The starting design is an antibody Fv, a pair of heavy-chain and light-chain variable domains, set against a DUF3303 domain-containing protein from a Chloroflexia bacterium.

Target sequence: MTSVHDQQTNPRMQAAVAEWQALILAHYPSTTFIVGGAEDPEGVYVQAVVDVDDPDEVAEVFIDRMIDLQVEDGLPIYVVPVRTPERRAALRQRQAAARTISV

Starting design: VH: QVQLVQSGAEVKKPGASVKVSCKASGYTFTGYFMNWVRQATGQGLEWMGGMYPVVGIKGYAQKFQGRVTMTTNTAISTAYMELSSLRSEDTAVYYCVRLEIEKKDGKVVRSLDPWGQGTLVTVSS VL: QSVLTQPPSASGTPGQRVTISCSGSSSNIGSNGVSWYQQLPGTAPKLLIYSNNYRPSGVPDRFSGSKSGTSASLAIGGLQSEDEADYYCAAEDKNRPLQWVFGGGTRLTVL

This is the structural model for those sequences.
């Protein structure tokens, strides 16, 4: 079993990460990425910081392929779309305002 | 043995919410997409949505958008489906079902297996 | 439109071969093809056939599946009384990843 560090330096893994970064950037050009390892399950995690209200909509670009690659090639790579900090703060302000208005 | 065990039957009034649980065993819970499918009495199967526990990604059928929330508790290998603003038309058996993925003859194939035993939710005034 | 069309009923006598059809379109059957589920009265659906023609472990070989173009077929040979059930075809939607569509179901009666 390879370590998380070995997975991050694996050329096939690096190529897959680059391919998915390019795919997301084609649809969401302002995306930034944080790539790292984690356990449970062990693998390489690509955190995509995307300027959207609903990060789950970003998954439509890659989720089908990500699931298949884990079985097809044995590459434990996971893509996690998240909001920008600015978007999170804006949503938090809207939610706080809605709570104050409701009953 | 891979198994999905769901919470018991529920009776609800219109306007209420229901939360159905689905406890998984015999496999790595976080590694598989979990689906929810419902079946109104005497009718067919209808996909509601699903969630990928490892990364928290969710997808809901458009019909249920805004009324359904799917969550997990990975520490106890349990998936949840919550449906709000219940109506009589929501009376149905609700199933959790795992997305099974395998490599067969050099290609990836996908199916819905296994299914939970189902949870009857009755919505009546 | 993500619609899979099945006949509402089918029938046969013990020992016969019965075929249940499932009609889709090129827009709604994805690369994973068609799967088939058996639902005995009062029970959850059970996977019977996947990816057009594969059988999971434990499913008898008298159950078989095929697909030609946008039409799929479940065949049940050597029909038995315990095969009386509802049968559903399903496919992953071609245009919406991880979304599933089901046929309306076929009630098989064993006479």
């Amino acid at each position: 079993m390879t370590s998380v560090h070995d997975q991050q330096t694996n050329p096939r893994m690096q190529a897959a990460v680059a391919e998915w970064q390019a795919l997301i950037l084609a649809h969401y050009p302002s995306t930034t990425f944080i790539v790292g390892g984690a356990e449970d399950p062990e693998g390489v995690y690509v955190q995509a910081v995307v300027d959207v209200d609903d990060p789950d909509e970003v998954a439509e670009v890659f989720i089908d392929r990500m699931i298949d690659l884990q079985v097809e090639d044995g590459l434990p790579i996971y893509v996690v779309p998240v909001r920008t900090p600015e978007r999170r703060a804006a949503l938090r302000q809207r939610q706080a305002a809605a709570r104050t208005i409701s009953v | 043995q891979v198994q999905l065990v769901q919470s018991g039957a529920e009776v609800k009034k219109p306007g209420a919410s229901v939360k159905v649980s689905c406890k998984a065993s015999g496999y790595t819970f976080t590694g598989y997409f979990m689906n929810w499918v419902r079946q109104a009495t005497g009718q067919g199967l209808e996909w509601m949505g699903g969630m990928y526990p490892v990364v928290g990604i969710k997808g809901y059928a458009q019909k249920f958008q805004g009324r359904v929330t799917m969550t997990t508790n990975t520490a106890i290998s349990t998936a949840y489906m919550e449906l709000s603003s219940l109506r009589s038309e929501d009376t149905a058996v609700y199933y959790c079902v795992r997305l099974e993925i395998e490599k067969k003859d050099g290609k990836v194939v996908r199916s819905l297996d296994p299914w939970g035993q189902g949870t009857l939710v009755t919505v009546s005034s | 439109q993500s619609v899979l069309t099945q006949p509402p009923s089918a029938s046969g006598t013990p020992g016969q071969r019965v075929t249940i059809s499932c009609s889709g379109s090129s827009s709604n059957i994805g690369s994973n093809g068609v799967s088939w589920y058996q639902q005995l009265p009062g029970t959850a659906p059970k996977l019977l056939i996947y990816s057009n023609n594969y059988r999971p472990s434990g499913v008898p070989d008298r159950f078989s599946g095929s697909k030609s173009g946008t039409s799929a077929s479940l065949a049940i040979g050597g029909l038995q009384s315990e095969d009386e059930a509802d049968y559903y075809c399903a496919a992953e939607d071609k245009n919406r990843p991880l979304q599933w569509v089901f046929g309306g179901g076929t009630r098989l009666t064993v006479l």

Residues are numbered sequentially along each chain, not by an antibody convention. The Fv sits mainly on a helical stretch of the target. In heavy-chain CDR-H2, Tyr52 and Ile57 lie against that stretch, while Val54 and Val55 reach the neighbouring strand around target Tyr78. Heavy-chain CDR-H3 covers target Ile67 and Val71 and meets the acidic Asp64, Asp68 and Glu72. Light-chain CDR-L3 adds Pro97 and Leu98 around target Ile63, Asp64 and Ile67.

All structures and binding effects described here are computed, and however plausible, none has been measured. Each round makes one replacement in the reference, meaning the best design up to that point.

## Round 1: heavy-chain Lys103Tyr

The Lys103Tyr replacement in CDR-H3 is predicted to hurt binding badly. In the reference, Lys103 hydrogen-bonds to the backbone of target Glu72. The variant cannot be placed reliably on the target, so its contacts are unknown. A rigid, neutral ring is probably a poor substitute for a flexible, positive side chain at this acidic edge.

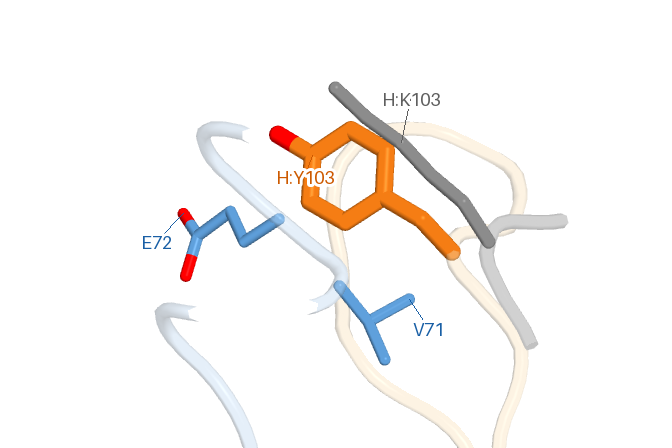
Heavy-chain Lys103Tyr laid onto the reference pose near target Val71 and Glu72, with the old side chain gray, the new one orange and target residues blue. In every panel, a dashed line is a polar contact in that particular model; the description keeps to bonds found in a majority of the models.

## Round 2: heavy-chain Arg110Ile

By the model's reckoning, the Arg110Ile variant is a far weaker binder than the reference. Arg110, also in CDR-H3, forms salt bridges with target Asp64 and Asp68, about one helical turn apart. Isoleucine offers those carboxylates neither charge nor a side-chain hydrogen bond, which may be why no convincing complex emerges.

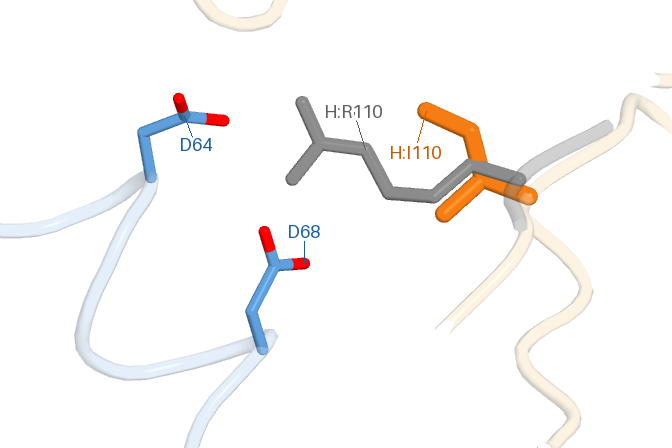
Heavy-chain Arg110Ile laid onto the reference pose, with target Asp64 and Asp68.

## Round 3: heavy-chain Val55Ile

Carrying Val55Ile in CDR-H2, the binder is expected to outperform the reference. Val55 rests on target Tyr78 and Val80. Isoleucine keeps both and also reaches Phe62, Met66 and Val79, so one extra carbon seems to fill more of the hydrophobic space between helix and strand.

The neighbours adjust as well. The backbone of heavy-chain Lys58 gains a hydrogen bond to target Asp56, while heavy-chain Tyr52 loses target Ile67 and heavy-chain Ile57 loses target Ala59 and Phe62. Ile55 is carried forward in the new reference.

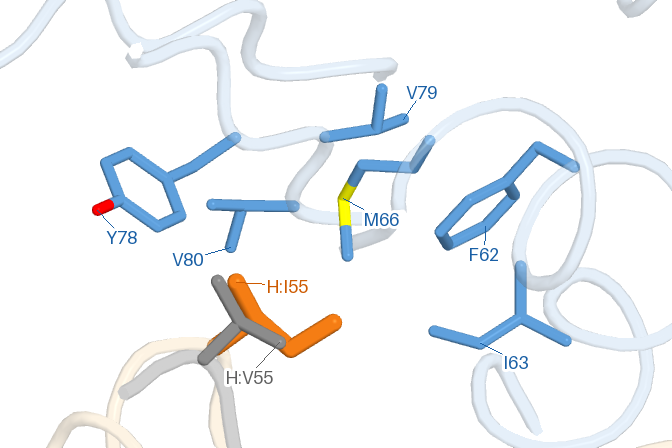
Heavy-chain Val55Ile with target Phe62, Ile63, Met66, Tyr78, Val79 and Val80.

## Round 4: heavy-chain Arg110Asp

Arg110Asp appears, in the prediction, to do severe harm to binding. In the current reference Arg110 pairs with target Asp64, whereas the variant has no dependable pose. Aspartate would put negative charge beside an already acidic surface. Since neutral isoleucine also fares very poorly, losing the arginine may be damaging enough even without that repulsion.

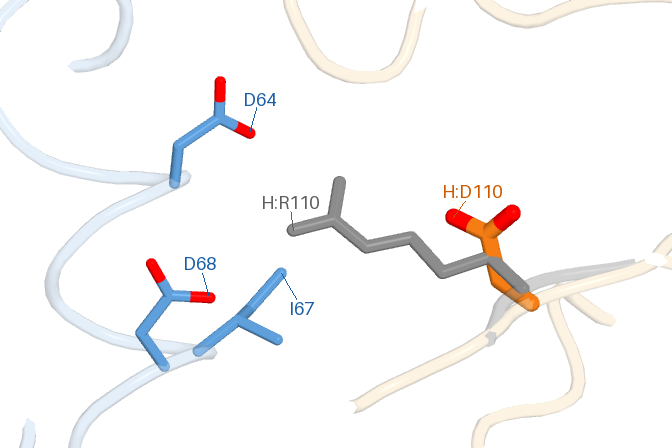
Heavy-chain Arg110Asp laid onto the reference pose, with target Asp64, Ile67 and Asp68.

## Round 5: heavy-chain Glu102Asp

The model rates the Glu102Asp variant a much weaker binder than the reference. Glu102 in CDR-H3 only grazes target Val71, and aspartate keeps its charge while being one carbon shorter, yet the variant finds no clear position on the target. The contacts do not explain this. One possibility is that Glu102 helps shape the loop that presents its neighbours.

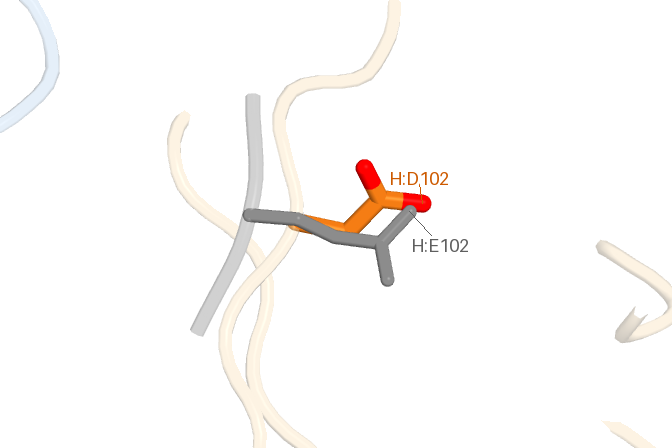
Heavy-chain Glu102Asp laid onto the reference pose, with no target residue close enough to be drawn.

## Round 6: heavy-chain Thr30Trp

With Thr30Trp in CDR-H1, the binder is predicted to underperform the reference. Thr30 lightly brushes Asp40 and Pro41 in a target loop, and tryptophan settles against Pro41. Heavy-chain Ile57 regains target Ala59 and heavy-chain Arg110 adds a hydrogen bond to the backbone of target Asp64, but heavy-chain Ile55 loses target Phe62.

These exchanges give no clear reason for the decline. The large ring may nudge the Fv into a less favourable fit despite the added contact.

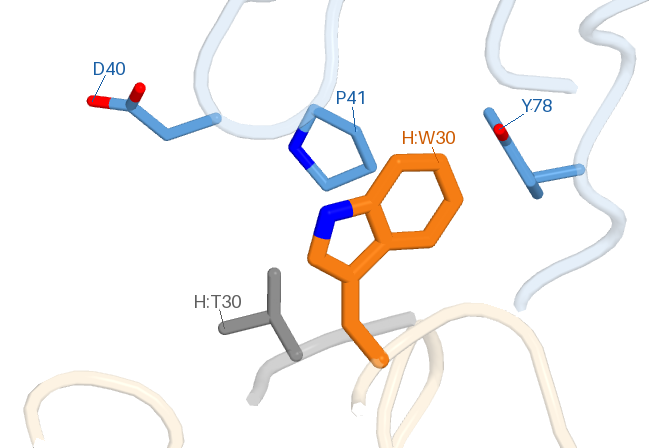
Heavy-chain Thr30Trp with target Asp40, Pro41 and Tyr78.

## Round 7: heavy-chain Tyr52Val

Tyr52Val is computed to hurt binding severely. The reference's CDR-H2 tyrosine lies against target Ile63 and Met66, and with valine the model has little confidence in any placement. Valine is hydrophobic but much smaller, so it probably cannot cover the same helical surface.

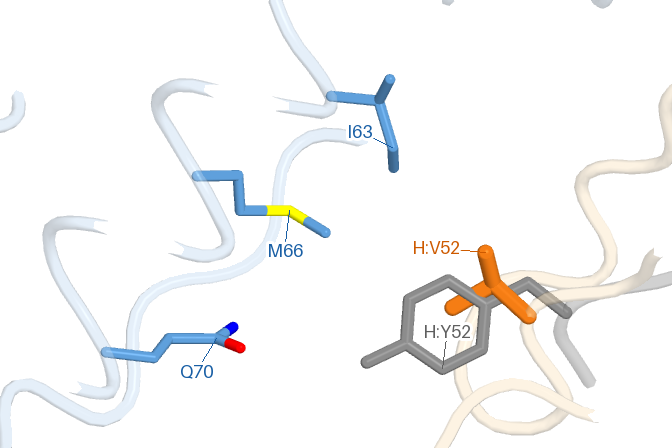
Heavy-chain Tyr52Val with target Ile63, Met66 and Gln70.

## Round 8: heavy-chain Lys58Met

In the model's estimate, the Lys58Met variant binds far more weakly than the reference. Lys58 in CDR-H2 engages target Asp56 through a salt bridge, a backbone hydrogen bond and close packing. Methionine has a similar shape but no charged tip, and the variant yields no trustworthy pose. This suggests that the lysine's polar end matters more than its length.

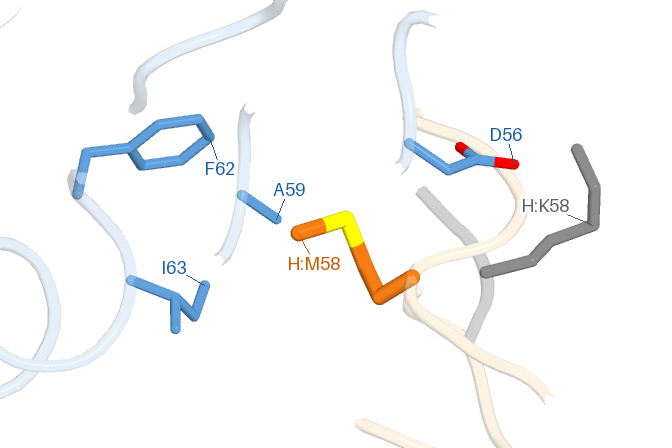
Heavy-chain Lys58Met laid onto the reference pose, with target Asp56, Ala59, Phe62 and Ile63.

## Round 9: heavy-chain Lys58Ser

The binder bearing Lys58Ser is expected to fall short of the reference. Serine keeps the backbone hydrogen bond to target Asp56 and adds one from its hydroxyl, while heavy-chain Ile57 comes into contact with the same aspartate. The lysine's salt bridge and packing are gone, however.

The predicted loss is milder than with methionine. Asp56 therefore seems to want a polar partner, preferably a positively charged one.

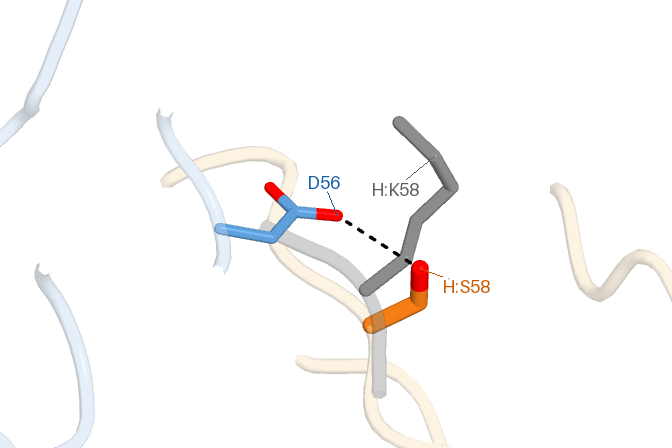
Heavy-chain Lys58Ser with target Asp56.

## Round 10: heavy-chain Val108Arg

Val108Arg looks very harmful to predicted binding. Val108 in CDR-H3 sits against target Val71 and Glu72, and the arginine variant cannot be docked with confidence. Positive charge might seem attractive among these acidic residues, but the position probably needs a compact side chain, either to fit against Val71 or to support the loop.

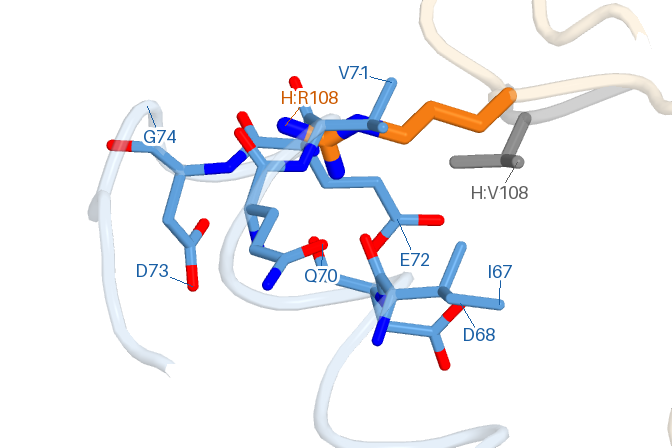
Heavy-chain Val108Arg laid onto the reference pose, with target Ile67, Asp68, Gln70, Val71, Glu72, Asp73 and Gly74.

## Round 11: heavy-chain Lys103Asp

As modelled, the Lys103Asp variant is a far poorer binder than the reference. Aspartate lacks the reach and the donor group to reproduce the lysine's hydrogen bond to the backbone of target Glu72, and no reliable pose results. Charge repulsion may contribute, but the similar result with tyrosine points to the loss of the lysine itself.

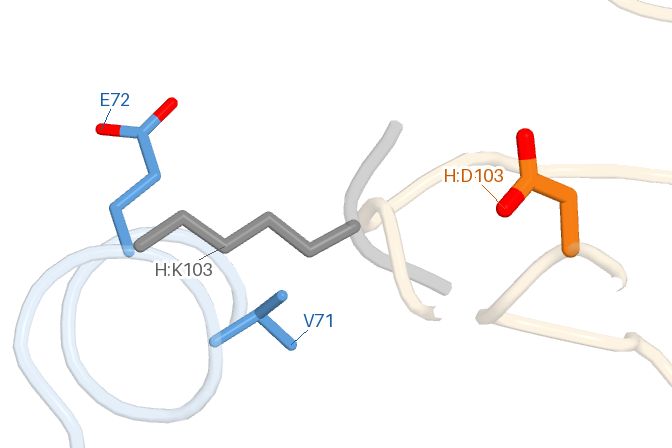
Heavy-chain Lys103Asp laid onto the reference pose, with target Val71 and Glu72.

## Round 12: heavy-chain Ile57Phe

Carrying Ile57Phe in CDR-H2, the binder is predicted to outperform the reference by a wide margin. Ile57 touches target Ile63 and Pro81. Phenylalanine leaves Pro81 and lies along Asp56, Ala59, Glu60 and Ile63, spanning about two helical turns. Its flat ring likely suits the shallow surface around the small Ala59.

Elsewhere on the heavy chain, Thr30 now rests against target Asp40, Tyr52 recovers target Ile67, and Arg110 hydrogen-bonds to the backbone of target Asp64. In exchange, Ile55 loses target Phe62 and Tyr78, and Lys58 loses its backbone bond to target Asp56. The gain may thus reflect a wider reseating as well as the ring's own contacts. Phe57 joins Ile55 in the reference.

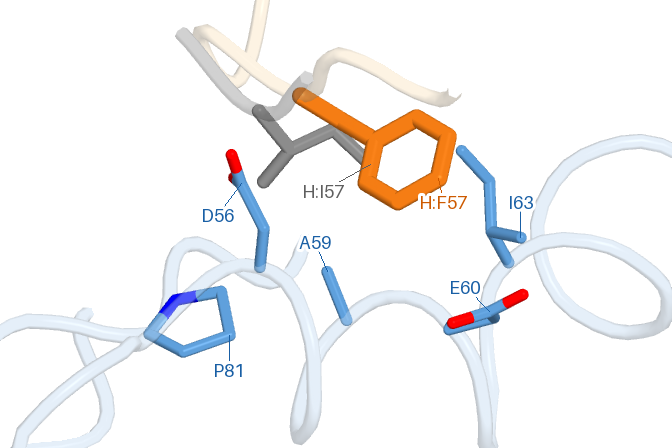
Heavy-chain Ile57Phe with target Asp56, Ala59, Glu60, Ile63 and Pro81.

## Round 13: light-chain Glu92Gln

Glu92Gln in CDR-L3 seems to help binding, according to the prediction. Glu92 holds a negative charge close to target Asp64. Glutamine is nearly the same size but neutral, and makes no lasting contact with the target, while light-chain Pro97 shifts from target Asp64 to Glu60. The benefit most likely comes from relieving repulsion. Gln92 is kept in the reference.

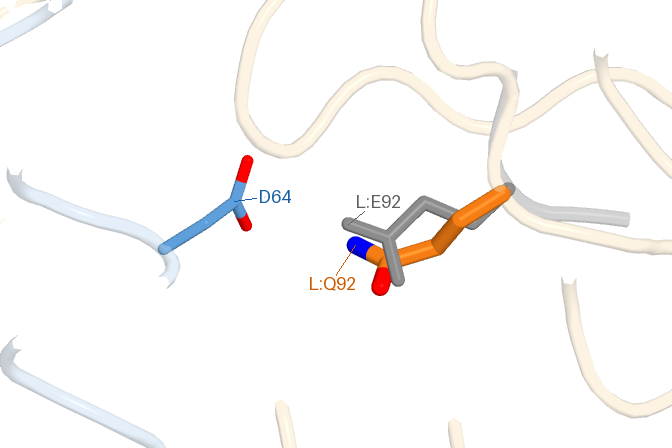
Light-chain Glu92Gln with target Asp64.

## Round 14: heavy-chain Val54Phe

The model judges the Val54Phe variant a much weaker binder than the reference. At this CDR-H2 position, valine and phenylalanine both contact target Pro41, Tyr45 and Tyr78, so the larger ring finds no new partner. Meanwhile heavy-chain Thr30 loses its packing against target Asp40 and its hydrogen bonds to that residue's side chain and backbone. The extra bulk may prop the target loop away from CDR-H1.

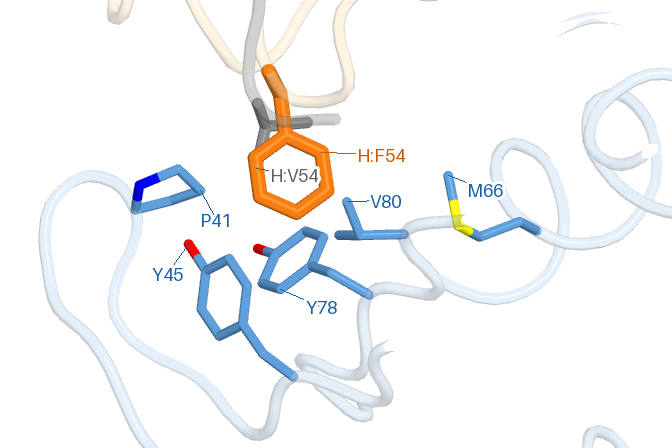
Heavy-chain Val54Phe with target Pro41, Tyr45, Met66, Tyr78 and Val80.

## Round 15: heavy-chain Ile101Val

With Ile101Val in CDR-H3, the binder is expected to roughly match the reference. Both side chains rest on target Ile67 and Val71, so the smaller branched residue apparently covers this hydrophobic patch adequately. With no clear gain, the reference keeps Ile101.

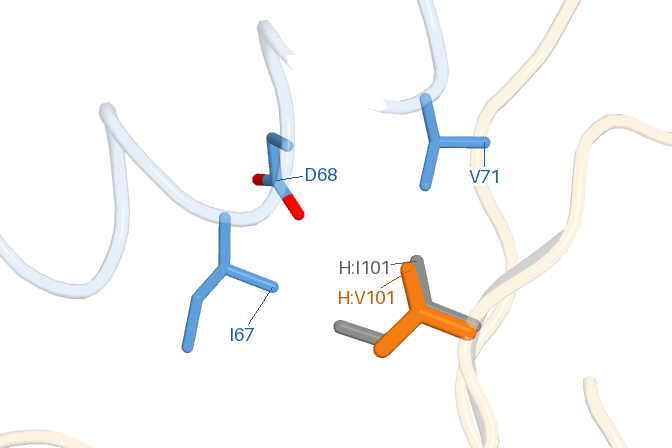
Heavy-chain Ile101Val with target Ile67, Asp68 and Val71.

## Round 16: heavy-chain Tyr52Gln

Tyr52Gln is predicted to weaken binding sharply. Tyr52 now covers target Ile63, Met66 and Ile67 and hydrogen-bonds to Gln70, while the glutamine variant has no credible pose. Glutamine can form hydrogen bonds but lacks the broad ring. Taken with the valine result, this suggests that neither polarity nor a small hydrophobic group can stand in for tyrosine.

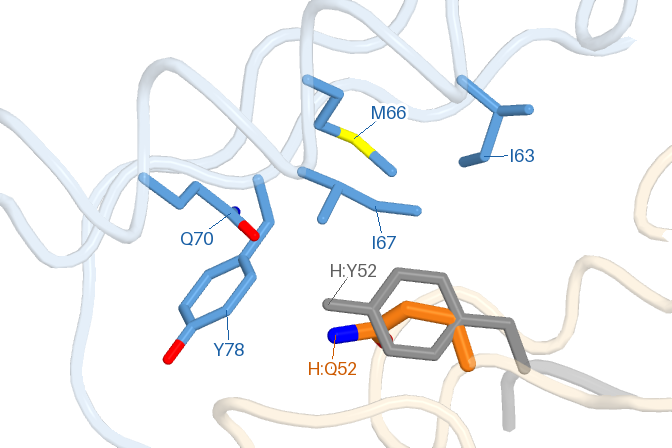
Heavy-chain Tyr52Gln with target Ile63, Met66, Ile67, Gln70 and Tyr78.

## The resulting design

The best design overall combines heavy-chain Val55Ile and Ile57Phe with light-chain Glu92Gln. It is predicted to bind far better than the starting design, and its interface is modelled with confidence.

Final design: VH: QVQLVQSGAEVKKPGASVKVSCKASGYTFTGYFMNWVRQATGQGLEWMGGMYPVIGFKGYAQKFQGRVTMTTNTAISTAYMELSSLRSEDTAVYYCVRLEIEKKDGKVVRSLDPWGQGTLVTVSS VL: QSVLTQPPSASGTPGQRVTISCSGSSSNIGSNGVSWYQQLPGTAPKLLIYSNNYRPSGVPDRFSGSKSGTSASLAIGGLQSEDEADYYCAAQDKNRPLQWVFGGGTRLTVL

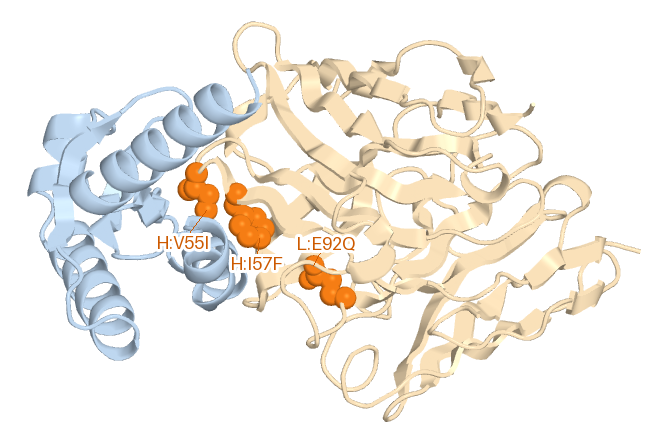
The whole final complex, with the target pale blue, the binder pale orange and the side chains that differ from the start as orange spheres.

## What this target wants

The predictions favour close hydrophobic cover of the target's helical face around Ile63, Met66, Ile67 and Val71. On the heavy chain, that means tyrosine at 52, which also bonds to target Gln70, and phenylalanine at 57, lying over target Ala59. Isoleucine at 55 reaches target Met66 and Val80, and either isoleucine or valine serves at 101. Light-chain Leu98 also covers this face, though no alternative is tested.

Around that core, the predictions favour positive heavy-chain partners for the acidic rim: Lys58 for target Asp56, Arg110 for Asp64 and Asp68, and Lys103 for the backbone of Glu72. At light-chain position 92, neutral glutamine is preferred to a negative charge near target Asp64.

They disfavour removing those positive side chains or the Tyr52 ring, and even shortening heavy-chain Glu102, despite its slight contact. Added bulk is also best avoided at heavy-chain Thr30 and Val54, beside the target's Asp40 and Pro41 loop, and at Val108, where even an arginine next to acidic residues is predicted to cost heavily.